Designing a minibinder against a sulfotransferase domain protein

The target is a sulfotransferase domain containing protein from a Gammaproteobacteria bacterium.

Target sequence: MFETLKEFNNIVISGPQRSGTRIAARIVVEDAKKIYIDEKDLNYHDFRLLEWYLDRGNVVIQCPGLCHLLHRITTSSTLIIMTIRPIEEILASEVRCWNDQSKLIELYKYGYSNGVISRIKYDFWNNHQKPILNERAREINYQSLERHPLFIKDRKNFRWDQTQ

Starting binder: DSIALFGLYILHQYLVRAEKLFIKANNKKNKKEIKKELKKLMKEIKKALKDIKKGKLTGKETVKTIEKLYDKLSDIYDKVKK

Backbone model:
Amino acid sequence: MFETLKEFNNIVISGPQRSGTRIAARIVVEDAKKIYIDEKDLNYHDFRLLEWYLDRGNVVIQCPGLCHLLHRITTSSTLIIMTIRPIEEILASEVRCWNDQSKLIELYKYGYSNGVISRIKYDFWNNHQKPILNERAREINYQSLERHPLFIKDRKNFRWDQTQ
Amino acid sequence: DSIALFGLYILHQYLVRAEKLFIKANNKKNKKEIKKELKKLMKEIKKALKDIKKGKLTGKETVKTIEKLYDKLSDIYDKVKK
Repeated sequence: MFETLKEFNNIVISGPQRSGTRIAARIVVEDAKKIYIDEKDLNYHDFRLLEWYLDRGNVVIQCPGLCHLLHRITTSSTLIIMTIRPIEEILASEVRCWNDQSKLIELYKYGYSNGVISRIKYDFWNNHQKPILNERAREINYQSLERHPLFIKDRKNFRWDQTQ
Repeated sequence: DSIALFGLYILHQYLVRAEKLFIKANNKKNKKEIKKELKKLMKEIKKALKDIKKGKLTGKETVKTIEKLYDKLSDIYDKVKK
């Protein structure tokens, strides 16, 4: 993983909510020594801001809200990483973090749960986005992050699960 | 068809975003024009939802539709953010 990170000017990290995109980005930033761009810096959904930061270069961008547009990132200098987490673990994390029903209410009227949404996003990634991105697509298994020293430190110091 | 399900999910999310922008537009001098654009966009999104449900779009057409409607939503977002 780390040698691959050095081959690319930019790194984009995305995935379903509660799949570990923030901690994956933090680990990648530490190893790649690039500038961290948080989803807040993209107003969560602004693809044009994403393109603006990529054009500047030398960035690691965490953007779970742009998971549906990853295939539009066409520069060869940008690595795209999808965080992979079992649906059951995503649901368990959702229960711990989203007891506040306000976010769920927005999509309930259309019949969506986070488990359904995450499955739909992974299917789209596997069947459509990954083939287009080809050698610029990578996957990080959430479980592989749990042994990293930064993951262990962040777990003890604050409840970052609440922010994904 | 996984692309169709994805398209329905994304377009429903776009409706939620458009509804939020409709409320925020009340704080802008040009609110009447922005609200008119948002109503037109929401009609386009609802038509796309219907077409996908009826099987009228291929997978490629669905992806292109999502991208086109995202760009329109993004243009209106910029007007409300200013």

All structures and binding outcomes here are computed predictions, not laboratory measurements.

Problem: Each candidate alters the parent, the best binder so far, and replaces it only by improving on it. Binder Y9 packs against target Y112, I117, I120 and K121, while binder E19 forms a salt bridge with target K109. What do Y9W and E19D do?

Solution: They are expected to hurt. W9 loses target I120, and D19 loses the salt bridge. The larger ring may fit poorly, or the shorter acid may fall short.

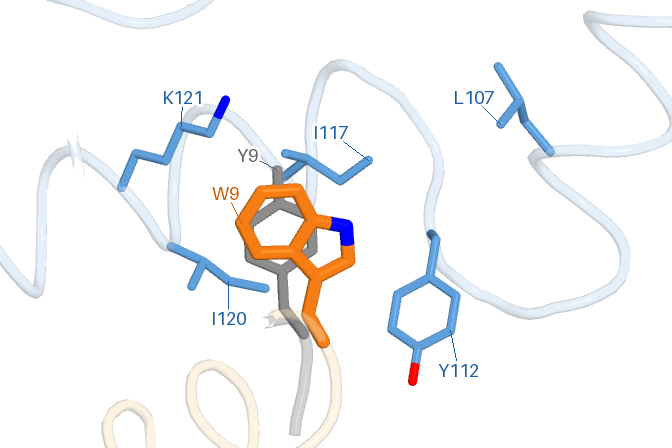
Y9W beside target Y112, I117, I120 and K121, with the old side chain gray, the new one orange and target residues blue. Throughout, dashed lines are the polar contacts of just the one model drawn; the text follows the consensus of the predictions, so the two can differ.

Problem: Binder L8 makes a backbone hydrogen bond to target Y112, and binder V63 rests against target H71, F124 and H128. How do L8M and V63F fare?

Solution: Expect them to hurt badly. No reliable bound arrangement emerges, so crowding by the phenylalanine is only a guess.

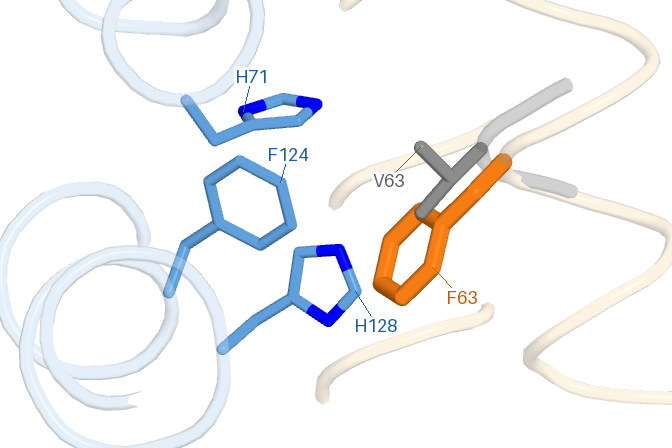
V63F with target H71, F124 and H128.

Problem: Binder I23 and E37 have no lasting contact with the target. Do I23K and E37M matter?

Solution: Little change is predicted, and the parent stays. Neither new residue engages the target either.

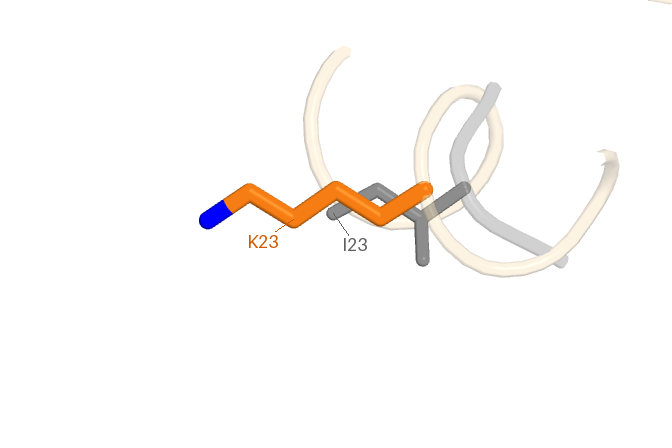
I23K, with no target residue near enough to draw.

Problem: Binder H12 packs against target Y110 and Y112 and hydrogen-bonds to Y112, while binder L15 grazes Y110. What follows from H12Q and L15E?

Solution: These swaps are expected to hurt. E15 still grazes target Y110, but Q12 lets go of Y112, suggesting that histidine's polar ring suits this tyrosine pair.

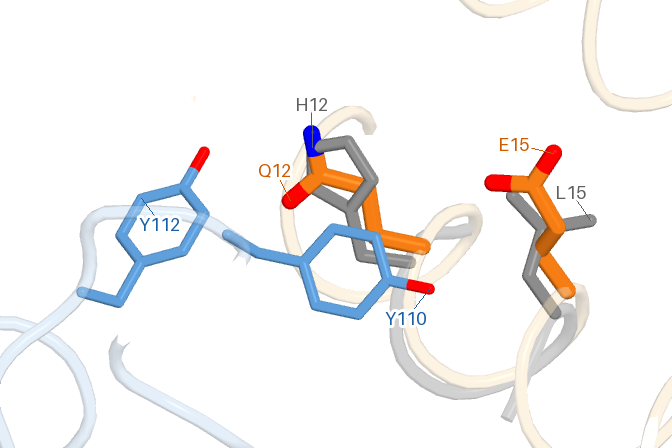
H12Q and L15E with target Y110 and Y112.

Problem: Binder L8 and Y9 both make backbone hydrogen bonds to target Y112, and Y9 also packs against Y112, I117, I120 and K121. What about L8I with Y9H?

Solution: The pair is expected to hurt. Both bonds vanish, and H9 retains only target I117. Histidine may be too small and polar for this largely hydrophobic patch.

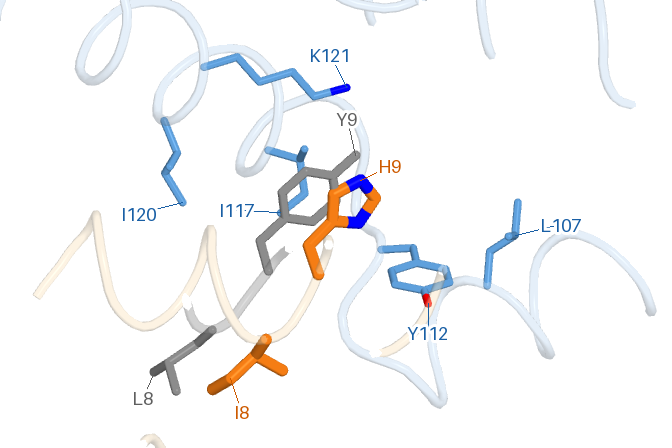
Y9H and L8I near target Y112, I117 and I120.

Problem: Binder Y9 occupies that same patch, while binder E67 hydrogen-bonds to target H71 and lies against R72. How does a candidate with Y9R and E67D compare?

Solution: It is expected to hurt greatly. The model finds no convincing placement for the binder, leaving no contacts to show which swap is responsible.

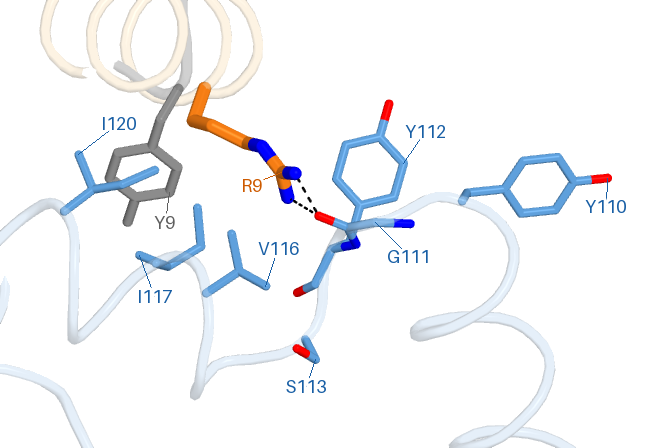
Y9R near target Y110, Y112, I117 and I120.

Problem: Binder R17 leans on target H45, and binder E67 meets target H71 and R72. What happens with R17K and E67Q?

Solution: Both swaps are conservative, yet together they are expected to hurt. K17 leaves target H45, and Q67 keeps R72 but loses the bond to H71. Either loss could contribute.

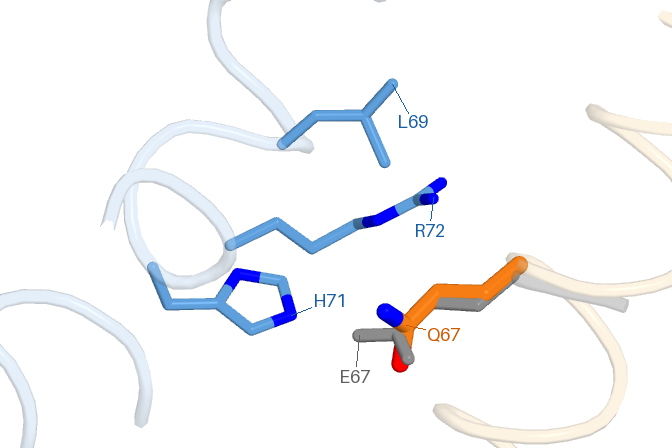
E67Q with target L69, H71 and R72.

Problem: Binder F6 contacts target H68, I120, K121 and F124. Binder Y70 packs against target F47 and L69 and hydrogen-bonds to the backbone of H45 and F47. What do F6M and Y70D bring?

Solution: They are expected to help, and this candidate becomes the parent. Flexible M6 keeps the same partners, while D70 only brushes target H45, H68 and L69. The contacts do not explain the gain.

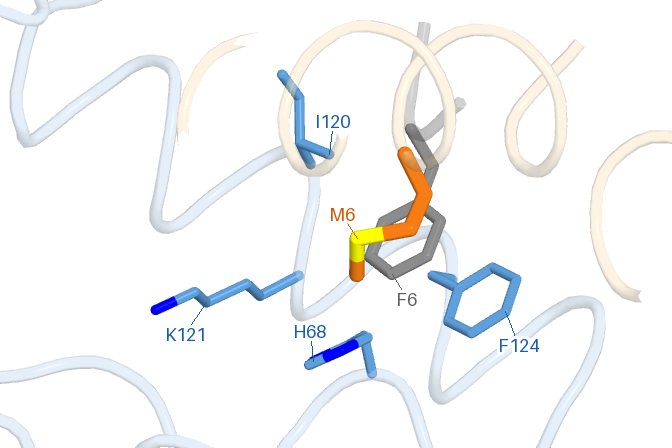
F6M with target H68, I120, K121 and F124.

Problem: Binder I10 sits against target H68. What does I10E do alone?

Solution: This swap is expected to help and is carried forward. E10 still touches target H68, whose polar ring may prefer an acidic neighbor. Elsewhere, binder Y9 gains target L107 and binder K81 bonds to target N43, while binder M6 loses target I120 and K121.

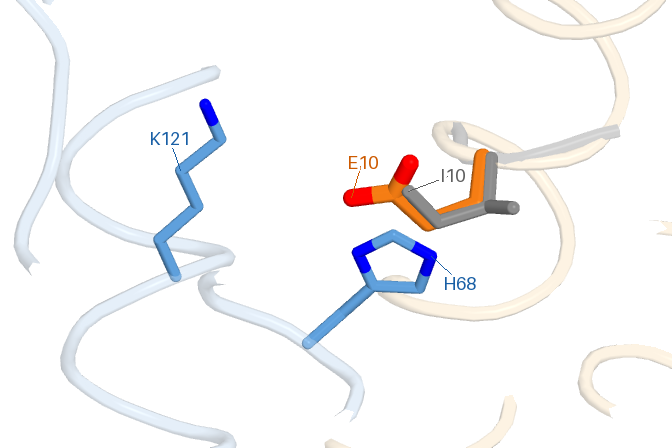
I10E with target H68 and K121.

Problem: Binder L5 skims target I120, and binder Y9 now packs against target L107, Y112, I117, I120 and K121. How do L5P and Y9F fare?

Solution: The pair is expected to help, giving a new parent. P5 still skims target I120, and F9 keeps all the tyrosine's contacts, including its backbone bond to Y112. The hydrophobic patch may favor a ring without a hydroxyl, though proline, tolerable near a helix's start, could share the credit.

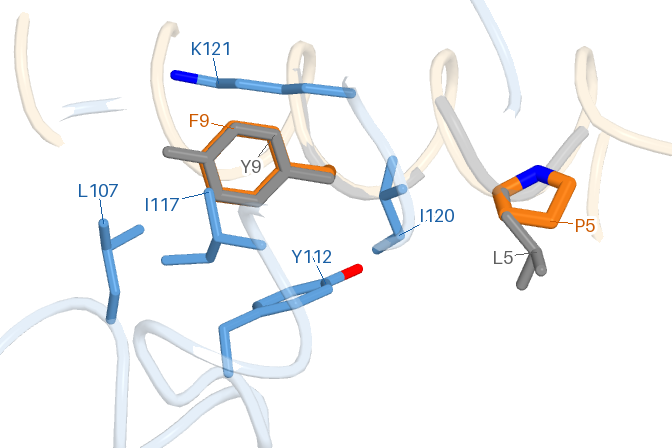
Y9F and L5P near target L107, Y112, I117 and I120.

Problem: Binder D71 forms salt bridges with target R48 and R72, and binder D75 with R48. What comes of D71G and D75I?

Solution: Expect this candidate to hurt considerably. G71 makes no lasting contact, and I75 hardly reaches target R48. Removing both acids probably leaves the arginines poorly matched, and glycine may also loosen the helix.

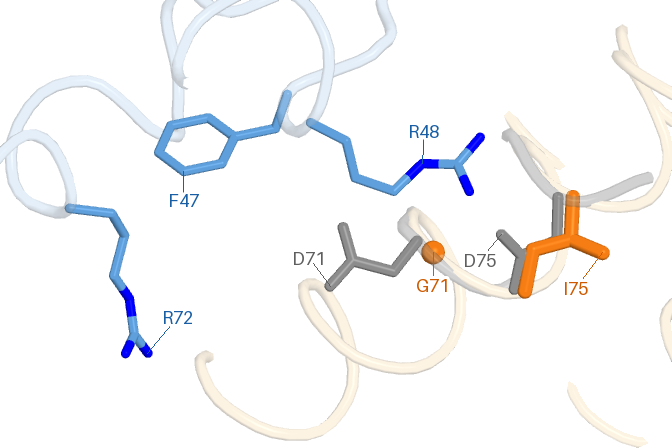
D71G and D75I with target F47, R48 and R72.

Problem: Binder M6 packs against target H68 and F124, and binder Y14 hydrogen-bonds to H68. What about M6V with Y14N?

Solution: They are expected to hurt sharply. V6 trades target H68 for I120, and N14 loses its hold. Although binder D70 gains a bond to H68, the shorter side chains probably enclose that histidine less well.

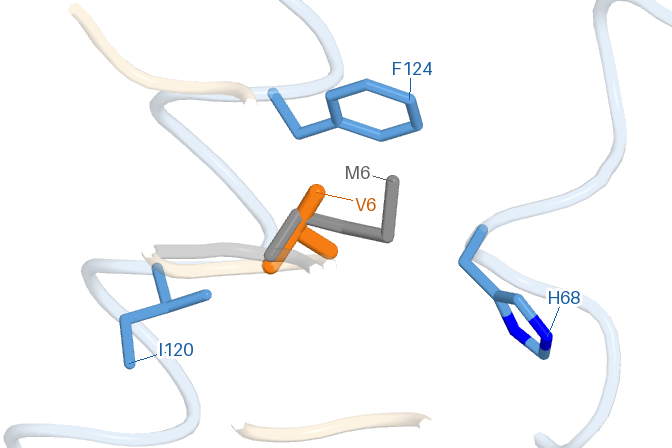
M6V with target H68, I120 and F124.

Problem: Binder E67 hydrogen-bonds to target H71 and now also forms a salt bridge with R72. What is the effect of E67D alone?

Solution: This small swap is expected to hurt a great deal. D67 keeps the salt bridge but loses target H71. The shorter acid probably holds its charge in a less suitable place, since the missing bond alone may not explain so large a drop.

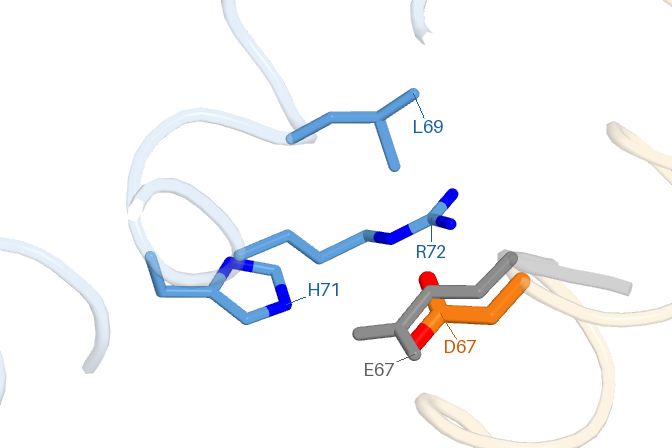
E67D with target L69, H71 and R72.

Problem: Binder V16 touches target E106, while binder L49 lies away from the interface. How do V16I and L49I compare with the parent?

Solution: They are expected to hurt. I16 adds contacts with target L107 and Y110, and I49 remains uninvolved. The contacts offer no explanation, and more of them need not mean a better fit.

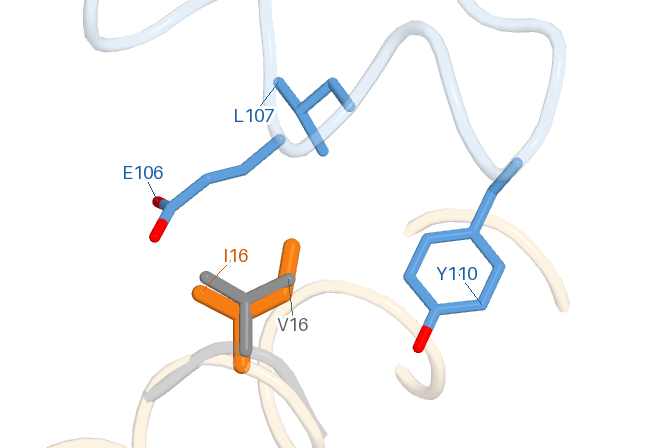
V16I with target E106, L107 and Y110.

Problem: Binder E67 engages target H71 and R72, and binder D78 sits near the like charge of target D46. What happens with E67D and D78E?

Solution: The combination is expected to hurt severely. D67 loses both the bond to target H71 and the salt bridge to R72, while E78 still faces D46. E67D's showing on its own makes it the likelier cause.

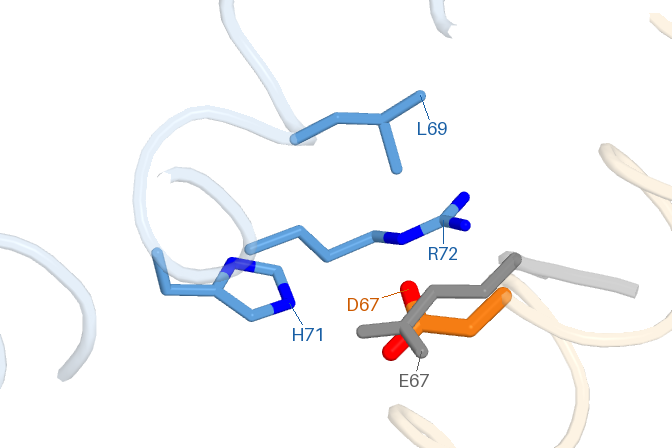
E67D beside target H71 and R72.

Problem: Binder F9 fills the patch around target Y112 and I117, and binder D75 pairs with target R48. What do F9W and D75E do?

Solution: Expect them to hurt substantially. E75 keeps the salt bridge, but W9 holds only target L107 and I117, and binder H12 also loses target Y112. Tryptophan again seems too bulky here.

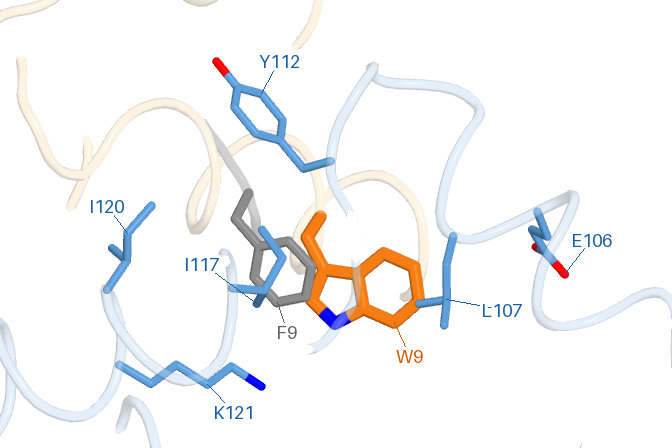
F9W near target L107, Y112, I117 and I120.

Problem: Binder E67 bonds to target H71 and R72, and binder D75 to target R48. How does a candidate with E67I and D75W fare?

Solution: It is expected to make little difference, so the parent stays. The polar bonds disappear, but I67 rests against target R72 and W75 against R48, and binder S74 gains a backbone hydrogen bond with R48. Packing along the arginines may compensate, so neither acid appears indispensable.

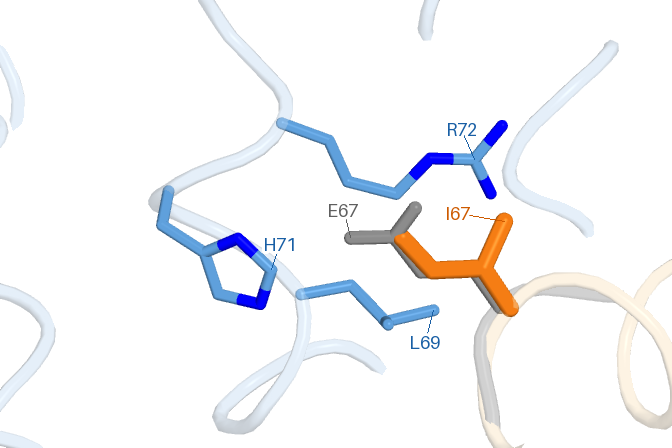
E67I with target L69, H71 and R72.

Problem: Binder H12 lies against target Y110 and Y112, and binder E67 engages target H71 and R72. What follows from H12R and E67D?

Solution: These swaps are expected to hurt heavily. R12 keeps a hydrogen bond to target Y112 but packs against neither tyrosine, and D67 only leans on target R72. E67D could account for the drop, leaving the arginine's share uncertain.

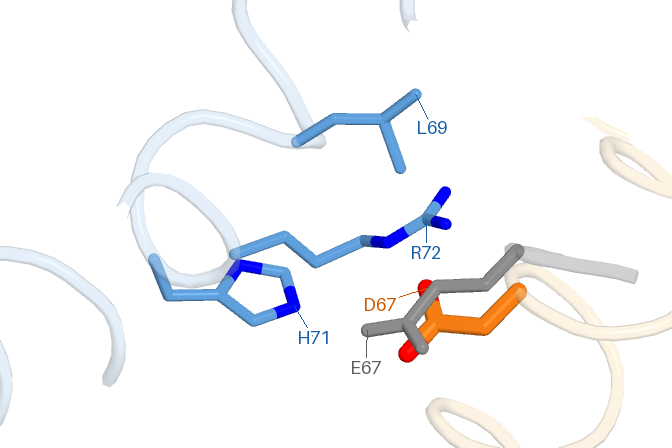
E67D near target L69, H71 and R72.

The best design carries L5P, F6M, Y9F, I10E and Y70D. It is predicted to bind far better than the starting binder, with a confidently modelled interface.

Final binder: DSIAPMGLFELHQYLVRAEKLFIKANNKKNKKEIKKELKKLMKEIKKALKDIKKGKLTGKETVKTIEKLDDKLSDIYDKVKK

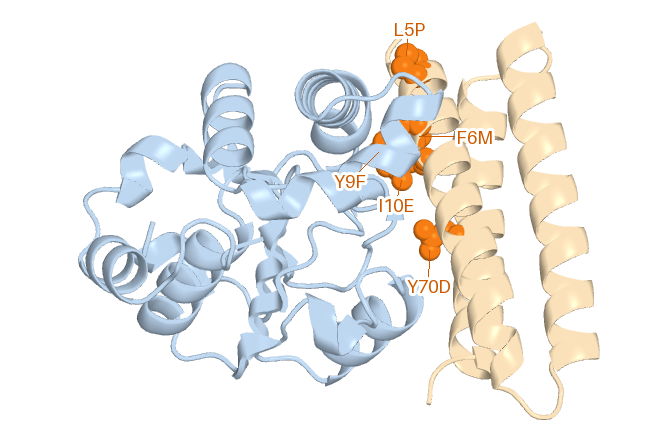
The whole final complex, with the target pale blue, the binder pale orange and side chains that differ from the start as orange spheres.

On the binder's first helix, the predictions favor phenylalanine at 9 against target L107, Y112, I117, I120 and K121, and histidine at 12 against target Y110 and Y112. Around target H68, they favor binder methionine at 6, glutamate at 10 and hydrogen-bonding tyrosine at 14. On the third helix, they favor compact valine at 63 by target F124 and H128, glutamate at 67 by target H71 and R72, and aspartates at 70, 71 and 75, the last two pairing with target arginines. Hydrophobic side chains at 67 and 75 together are tolerated.

The clearest thing to avoid is aspartate at binder position 67. Less certainly, because the swaps came in pairs, the predictions disfavor tryptophan, histidine or arginine at 9, a bulky ring at 63, shortening 6 and 14 together, and stripping the acids from both 71 and 75.